# Fitting a Helical Minibinder to an Acidic Carrier Domain Surface

How does a binder grip a nonpolar patch surrounded by negative charge? Covering leucine and valine side chains is generally favorable, but stripping water from nearby carboxylates is costly unless they find new partners. This site on the target, a carrier domain-containing protein, poses that problem.

Target sequence: MTTHELTTDALTAEVIALVQRTAPDLEGDIDADSSFEELGMDSLTRVDLLAAVEKNYSLSVPDETVAELLRVRDVVAFLATAKAEV

Starting minibinder, 91 residues: PSEEDEELYEIRRKVLREIARLEGEPELRRRLKKIIEVIFDMYMEKIEELEEEGADEEDIREVREKLKERFNELLEKLRERVRRKRRRRRR

Co-folded model of the target and the binder:
Amino acid sequence: MTTHELTTDALTAEVIALVQRTAPDLEGDIDADSSFEELGMDSLTRVDLLAAVEKNYSLSVPDETVAELLRVRDVVAFLATAKAEV
Amino acid sequence: PSEEDEELYEIRRKVLREIARLEGEPELRRRLKKIIEVIFDMYMEKIEELEEEGADEEDIREVREKLKERFNELLEKLRERVRRKRRRRRR
Repeated sequence: MTTHELTTDALTAEVIALVQRTAPDLEGDIDADSSFEELGMDSLTRVDLLAAVEKNYSLSVPDETVAELLRVRDVVAFLATAKAEV
Repeated sequence: PSEEDEELYEIRRKVLREIARLEGEPELRRRLKKIIEVIFDMYMEKIEELEEEGADEEDIREVREKLKERFNELLEKLRERVRRKRRRRRR
């Protein structure tokens, strides 16, 4: 079963969509390597993104994990881990 | 820390004080504090790396100015959020 690889690509696309909805003012293409700070996402918007992730995936992001979610791929990796545990 | 670095620590203190004013949102306060502390540390580390690499002083100054700009923008947004939350909470 290759669900993890397909899920990662799908999660990446879904996270990018969440970023674009939460921060529609960001310019440029967003990909897995995109850093939220380098994209110019402010810290309030970043918390709003975390809330959108929690709502969309029905999960909770631990406070210590919040500090580690610096790029799109960090969010995807957290989601992949959280879904695998379920 | 340099005189320019002290200015950066001063704006961080202002941001932290403004975060503390987010009443009724303890989760937001905790998370925002962690995020801004990581961002600040990332910029300070980037400044230190540039200094160690012997980068042009203008490049280093740009990083300091970017951090100041980001945190000043956040201060304004925090003040606006407090006003919006007070309106919603009053209802």

All structures and effects here are predicted; none is measured.

Each step mutates the incumbent, the best design so far, and is judged against it. Target residues are labelled as such, and all others belong to the binder, which initially meets the site with helices 2 and 3.

## Step 1: Arg31 to Ile, Tyr43 to Lys, Leu78 to Gln

The predicted affinity of this variant, set against the incumbent, comes out far behind. On helix 2, Arg31 pairs with target Glu54 and Asp63 and hydrogen-bonds to the backbone of target Val61, which isoleucine's side chain cannot do. Tyr43 bonds to target Glu37, and Leu78 covers target Leu44. The variant has no reliable placement, so blame cannot be assigned.

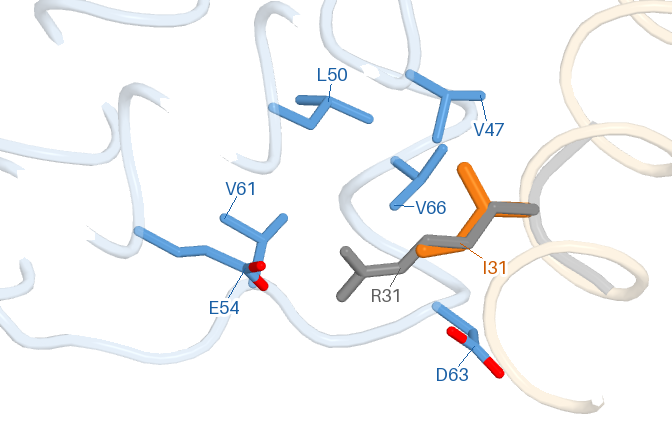
Arg31 to Ile overlaid on the incumbent's pose, with the old side chain gray, the new one orange, and target residues including Glu54, Val61 and Asp63 blue. Each close-up shows one of several predicted models, with close polar atoms joined by dashes; the text follows the consensus of the predictions, so the two can differ.

## Step 2: Met42 to Ile, Arg70 to Asn, Lys77 to Glu

Modelled target engagement is greatly reduced, and no dependable pose emerges. Met42 only grazes target Leu70, but Arg70 and Lys77 on helix 3 form salt bridges with target Glu37 and Asp42, respectively. Removing one positive charge and reversing the other probably suits this acidic edge poorly.

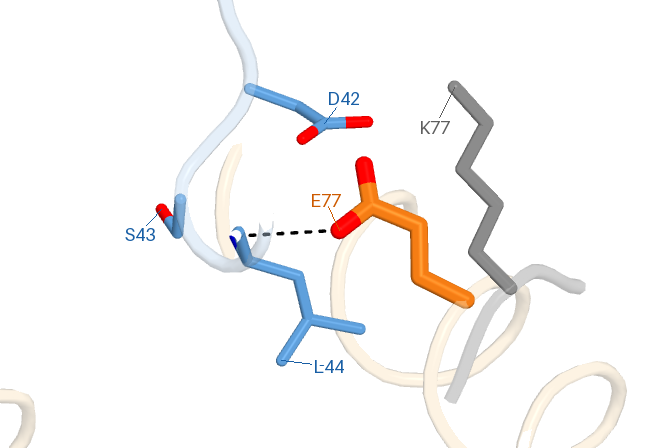
Lys77 to Glu beside target Asp42, Ser43 and Leu44.

## Step 3: Tyr43 to Arg, Arg81 to Gln

The computed verdict is a large loss. Arg43 trades tyrosine's hydrogen bond to target Glu37 for a salt bridge. Gln81 gives up arginine's pairing with target Asp48 and most of its contact with target Leu44. A new charge pair need not offset what is surrendered.

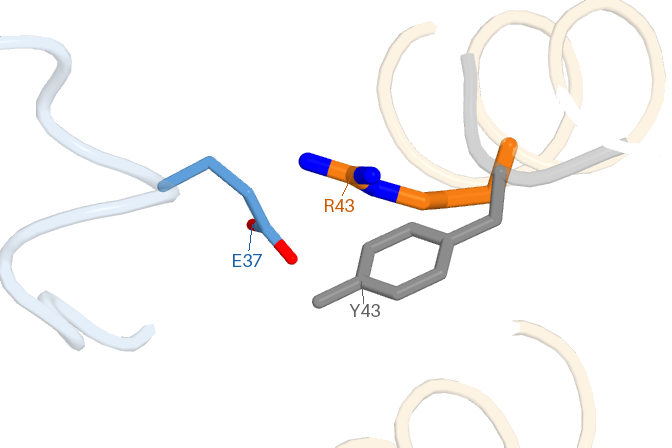
Tyr43 to Arg beside target Glu37.

## Step 4: Leu28 to Asn, Arg70 to Gln

Predicted affinity falls far behind the incumbent's. Leu28 rests against target Leu44 and Val47, whereas polar Asn28 merely brushes the latter. Gln70 loses the salt bridge to target Glu37. Both nonpolar burial and charge pairing appear to suffer.

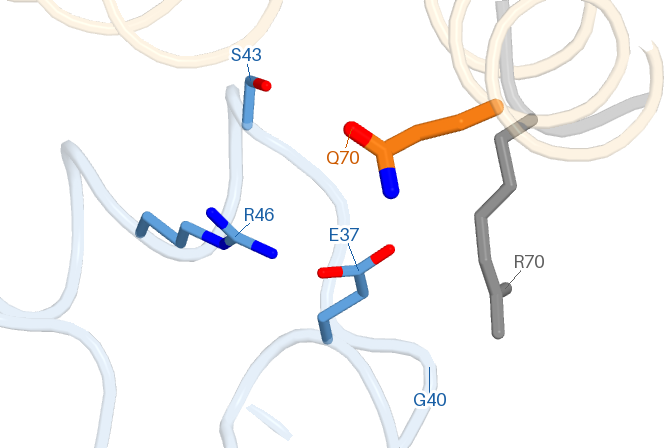
Arg70 to Gln near target Glu37, Gly40 and Ser43.

## Step 5: Ile39 to Tyr, Leu78 to Phe

Expected engagement is sharply reduced. Ile39 skims target Glu37, Ser43 and Arg46, while Leu78 lies against target Leu44. Aromatic rings may crowd these positions, although without a trustworthy pose that remains a guess.

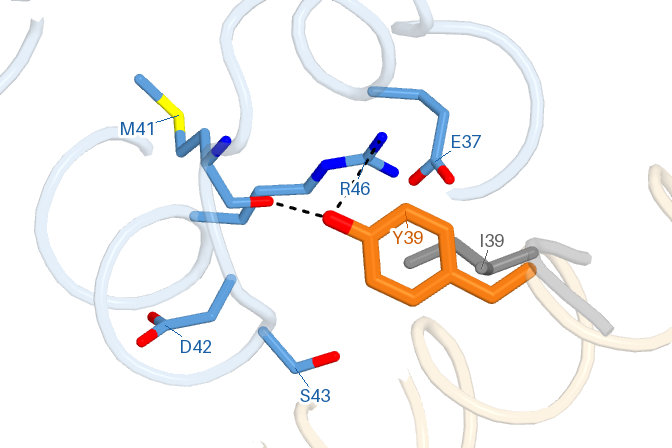
Ile39 to Tyr near target Glu37, Ser43 and Arg46.

## Step 6: Arg30 to Asn, Ile35 to Ala, Leu74 to Tyr

The prediction is a heavy loss, with the binder's placement uncertain. Asparagine cannot reproduce Arg30's salt bridge to target Asp63. Alanine would fill less of Ile35's space against target Ser43, Arg46 and Val66, and tyrosine adds bulk where Leu74 meets target Ser43 and Leu44.

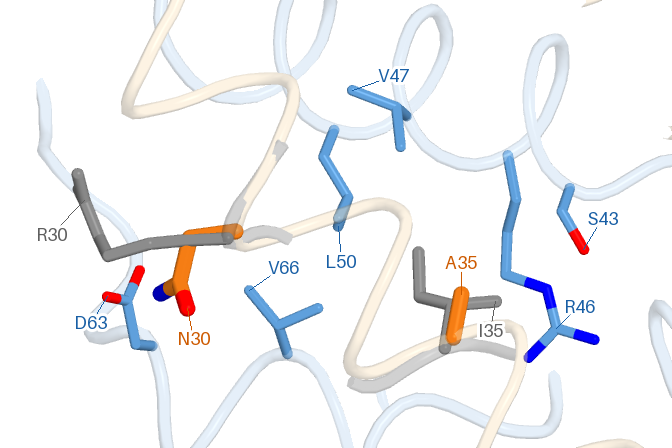
Ile35 to Ala and Arg30 to Asn overlaid on the incumbent's pose, near target Ser43, Arg46, Asp63 and Val66.

## Step 7: Arg30 to Lys, Leu32 to Tyr, Arg70 to Leu

In computed affinity, this variant comes out behind. The binder adopts a different pose: Leu32 contacts target Ser43, Leu44 and Val47, but Tyr32 meets target Val47 and Ala51 and hydrogen-bonds to target Asp48. The salt bridges from positions 30 and 70 disappear, plausibly outweighing that new bond.

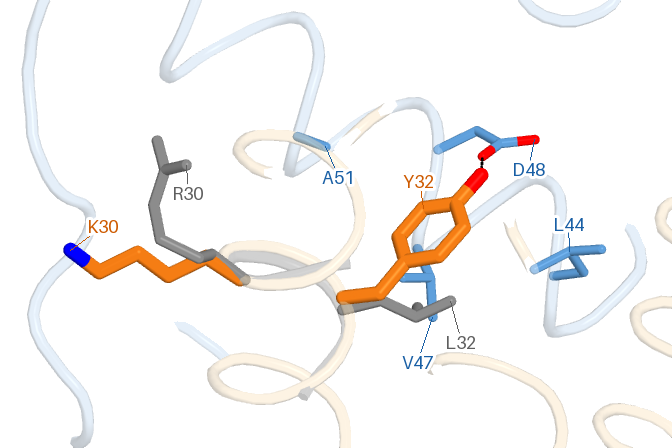
Leu32 to Tyr and Arg30 to Lys, with the old binder overlaid on the new pose, near target Val47, Asp48 and Ala51.

## Step 8: Arg30 to Lys, Ile36 to Leu, Leu74 to Phe

Modelled engagement drops steeply. Lys30 touches target Asp63 without arginine's salt bridge. Leu36 still grazes target Ser43, and Phe74 keeps leucine's contacts with target Ser43 and Leu44. The missing bridge may matter, but the contacts do not fully explain so large a drop.

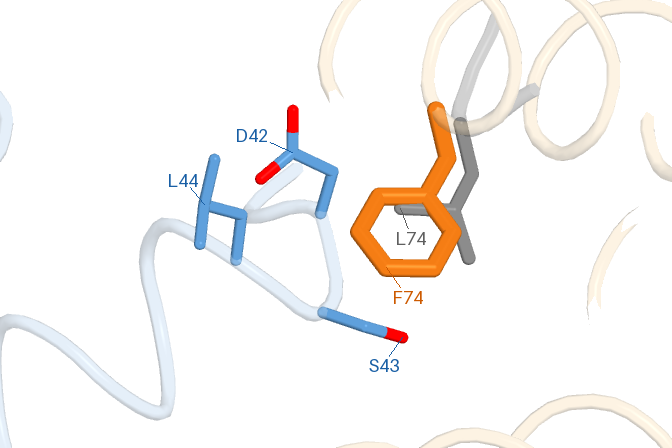
Leu74 to Phe beside target Asp42, Ser43 and Leu44.

## Step 9: Met42 to Arg, Tyr43 to Trp, Arg81 to Asp

The computed verdict is a large loss, with no credible pose. Position 42 lies near target Leu70. Tryptophan removes Tyr43's hydroxyl beside target Glu37, and Asp81 puts negative charge where arginine pairs with target Asp48. Repulsion is a plausible contributor.

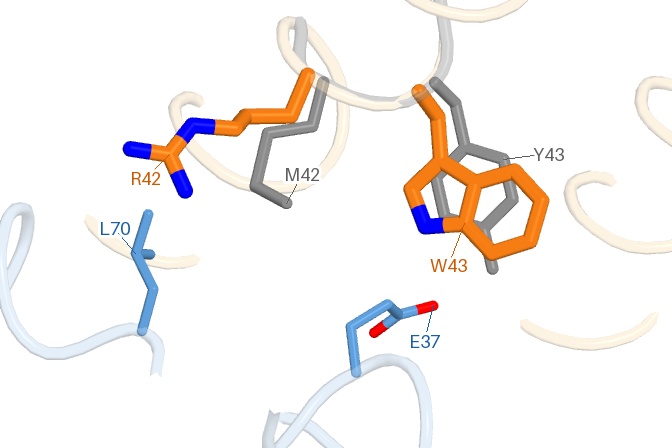
Tyr43 to Trp and Met42 to Arg overlaid on the incumbent's pose, beside target Glu37 and Leu70.

## Step 10: Arg31 to His, Val38 to Thr, Arg70 to Phe

Predicted affinity trails far behind, and the binder cannot be placed reliably. Histidine and phenylalanine lack the reach and steady charge that Arg31 offers target Glu54 and Asp63 and Arg70 offers target Glu37. Threonine also adds polarity where Val38 covers target Ala67.

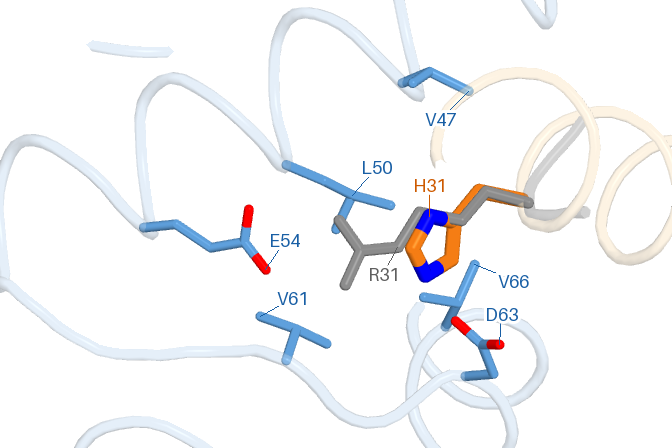
Arg31 to His overlaid on the incumbent's pose, near target Glu54, Val61 and Asp63.

## Step 11: Glu23 to Tyr, Ile39 to Thr

Modelled engagement improves, and this variant becomes the incumbent. Loop position 23 makes no lasting target contact before or after. Thr39, like isoleucine, only skims target Glu37 and Arg46. The contacts do not explain the gain, though shedding a negative charge near an acidic target may help.

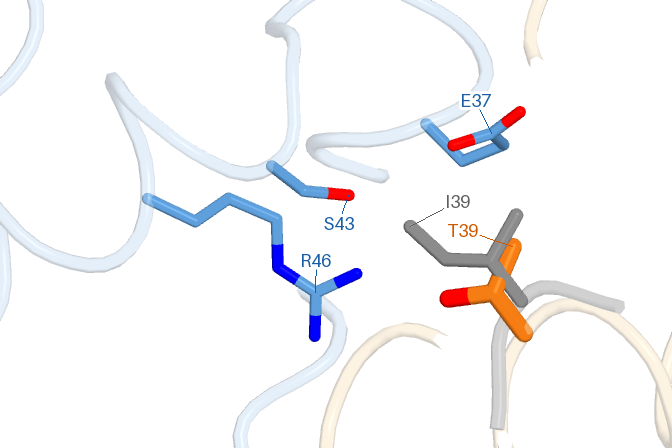
Ile39 to Thr near target Glu37, Ser43 and Arg46.

## Step 12: Ile36 to Tyr, Val38 to Tyr, Arg70 to Asn

The prediction is a severe loss, without a dependable pose. The incumbent's Arg70 pairs with target Glu37 and bonds to the backbone of target Glu37 and Met41, a network that short, neutral asparagine is unlikely to sustain. The tyrosines may also crowd target Ser43 and Ala67.

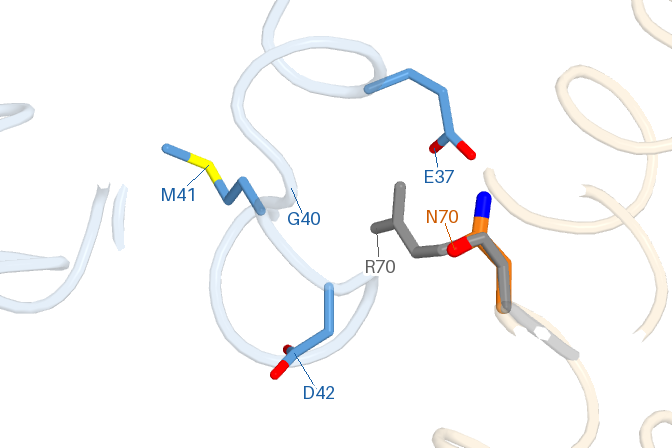
Arg70 to Asn overlaid on the incumbent's pose, near target Glu37, Gly40 and Met41.

## Step 13: Ile19 to Glu, Lys34 to Ile, Lys77 to Arg

Computed affinity comes out ahead, and all three mutations carry forward. Ile34 keeps lysine's contact with target Asp63 and also covers target Ala67. Arg77 retains the salt bridge to target Asp42, adding contact with target Leu44 and a hydrogen bond to target Thr45. Position 19, on helix 1, stays off the interface. Extra burial and bonding may explain the gain, even as Arg31 loses its bridge to target Asp63.

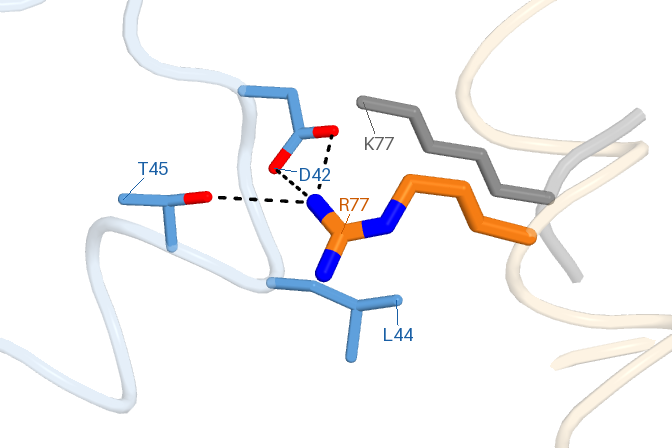
Lys77 to Arg beside target Asp42, Leu44 and Thr45.

## Step 14: Ile11 to Leu, Leu32 to Ala, Met42 to Arg

Expected engagement improves, so these mutations join the incumbent. Ala32 surrenders most of leucine's contact with target Ser43, Leu44 and Val47. Although some neighboring contacts also lapse, Tyr23 now reaches target Val47, Arg31 meets target Leu50, and Ile36 meets target Ser43. Perhaps the smaller residue lets the interface resettle.

Position 11 remains away from the target, and Arg42 lies against target Leu70, as methionine does in the preceding incumbent. Arg42 also appears in step 9, a reminder that a group's outcome says little about any single member.

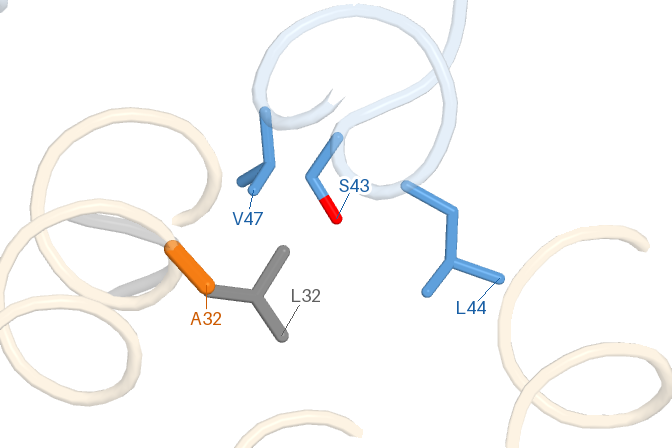
Leu32 to Ala beside target Ser43, Leu44 and Val47.

## Step 15: Glu49 to Arg, Arg84 to Glu

The computed verdict is roughly neutral, and the incumbent stays. Neither helical position holds a target contact before or after, and net charge is unchanged, which probably explains the indifference.

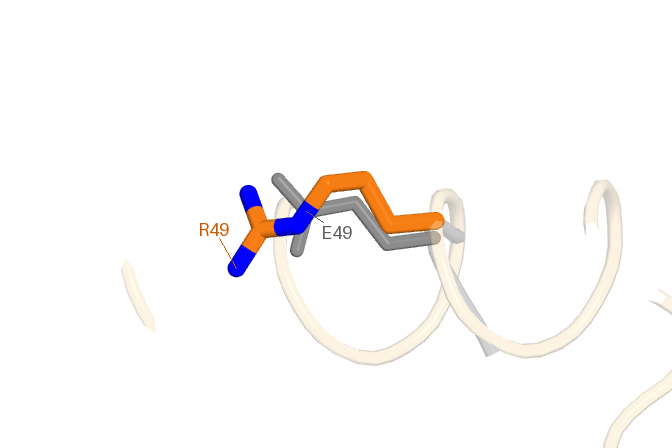
Glu49 to Arg, with no target residue near enough to draw.

## Step 16: Arg30 to His, Ile34 to Tyr

Predicted affinity lands far behind the incumbent's. His30 loses the salt bridge to target Asp63. Ile34 spans target Asp63, Val66 and Ala67, but Tyr34 retains only the alanine contact. Arg31 regains its bridge to target Asp63, apparently without compensating.

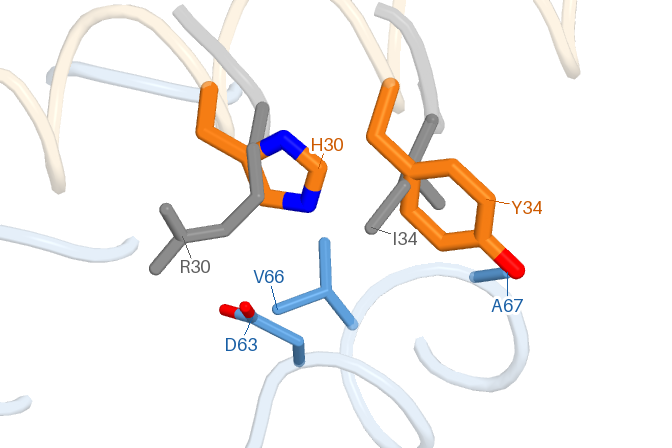
Ile34 to Tyr and Arg30 to His near target Asp63, Val66 and Ala67.

## The resulting design

The best design combines Ile11 to Leu, Ile19 to Glu, Glu23 to Tyr, Leu32 to Ala, Lys34 to Ile, Ile39 to Thr, Met42 to Arg and Lys77 to Arg. Its predicted binding is far better than the starting design's, and its interface is modelled with confidence.

Final sequence: PSEEDEELYELRRKVLREEARLYGEPELRRRAKIIIEVTFDRYMEKIEELEEEGADEEDIREVREKLKERFNELLERLRERVRRKRRRRRR

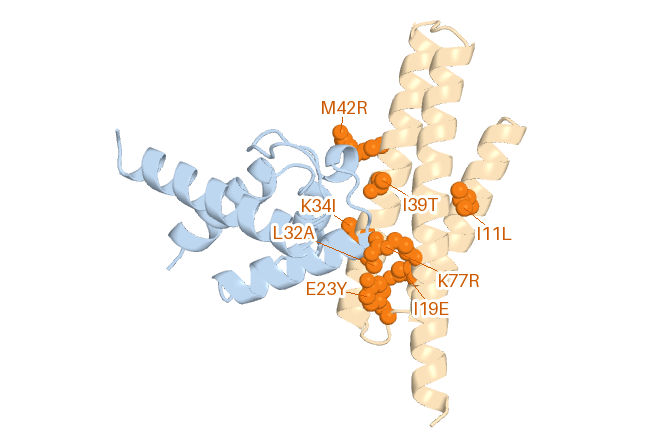
The whole final complex, with the target pale blue, the binder pale orange and the mutated side chains as orange spheres.

## What this target wants

The predictions favor arginines facing the acidic rim: Arg30 at target Asp63, Arg31 at target Glu54, Arg70 at target Glu37 and Arg77 at target Asp42. Arg31 and Arg70 also bond to the target's backbone, and Tyr43 adds a hydrogen bond to target Glu37.

Between these anchors, they favor aliphatic side chains: Ile34, Ile35 and Val38 over the patch formed by target Val66 and Ala67, and Leu74 and Leu78 around target Leu44. Small residues fit at positions 32 and 39, with Tyr23 covering target Val47.

They disfavor variants that replace Arg30, Arg31 or Arg70, put acids at positions 77 or 81, or swap aliphatic interface residues for aromatic rings. Because every step changes several residues, each preference remains an inference.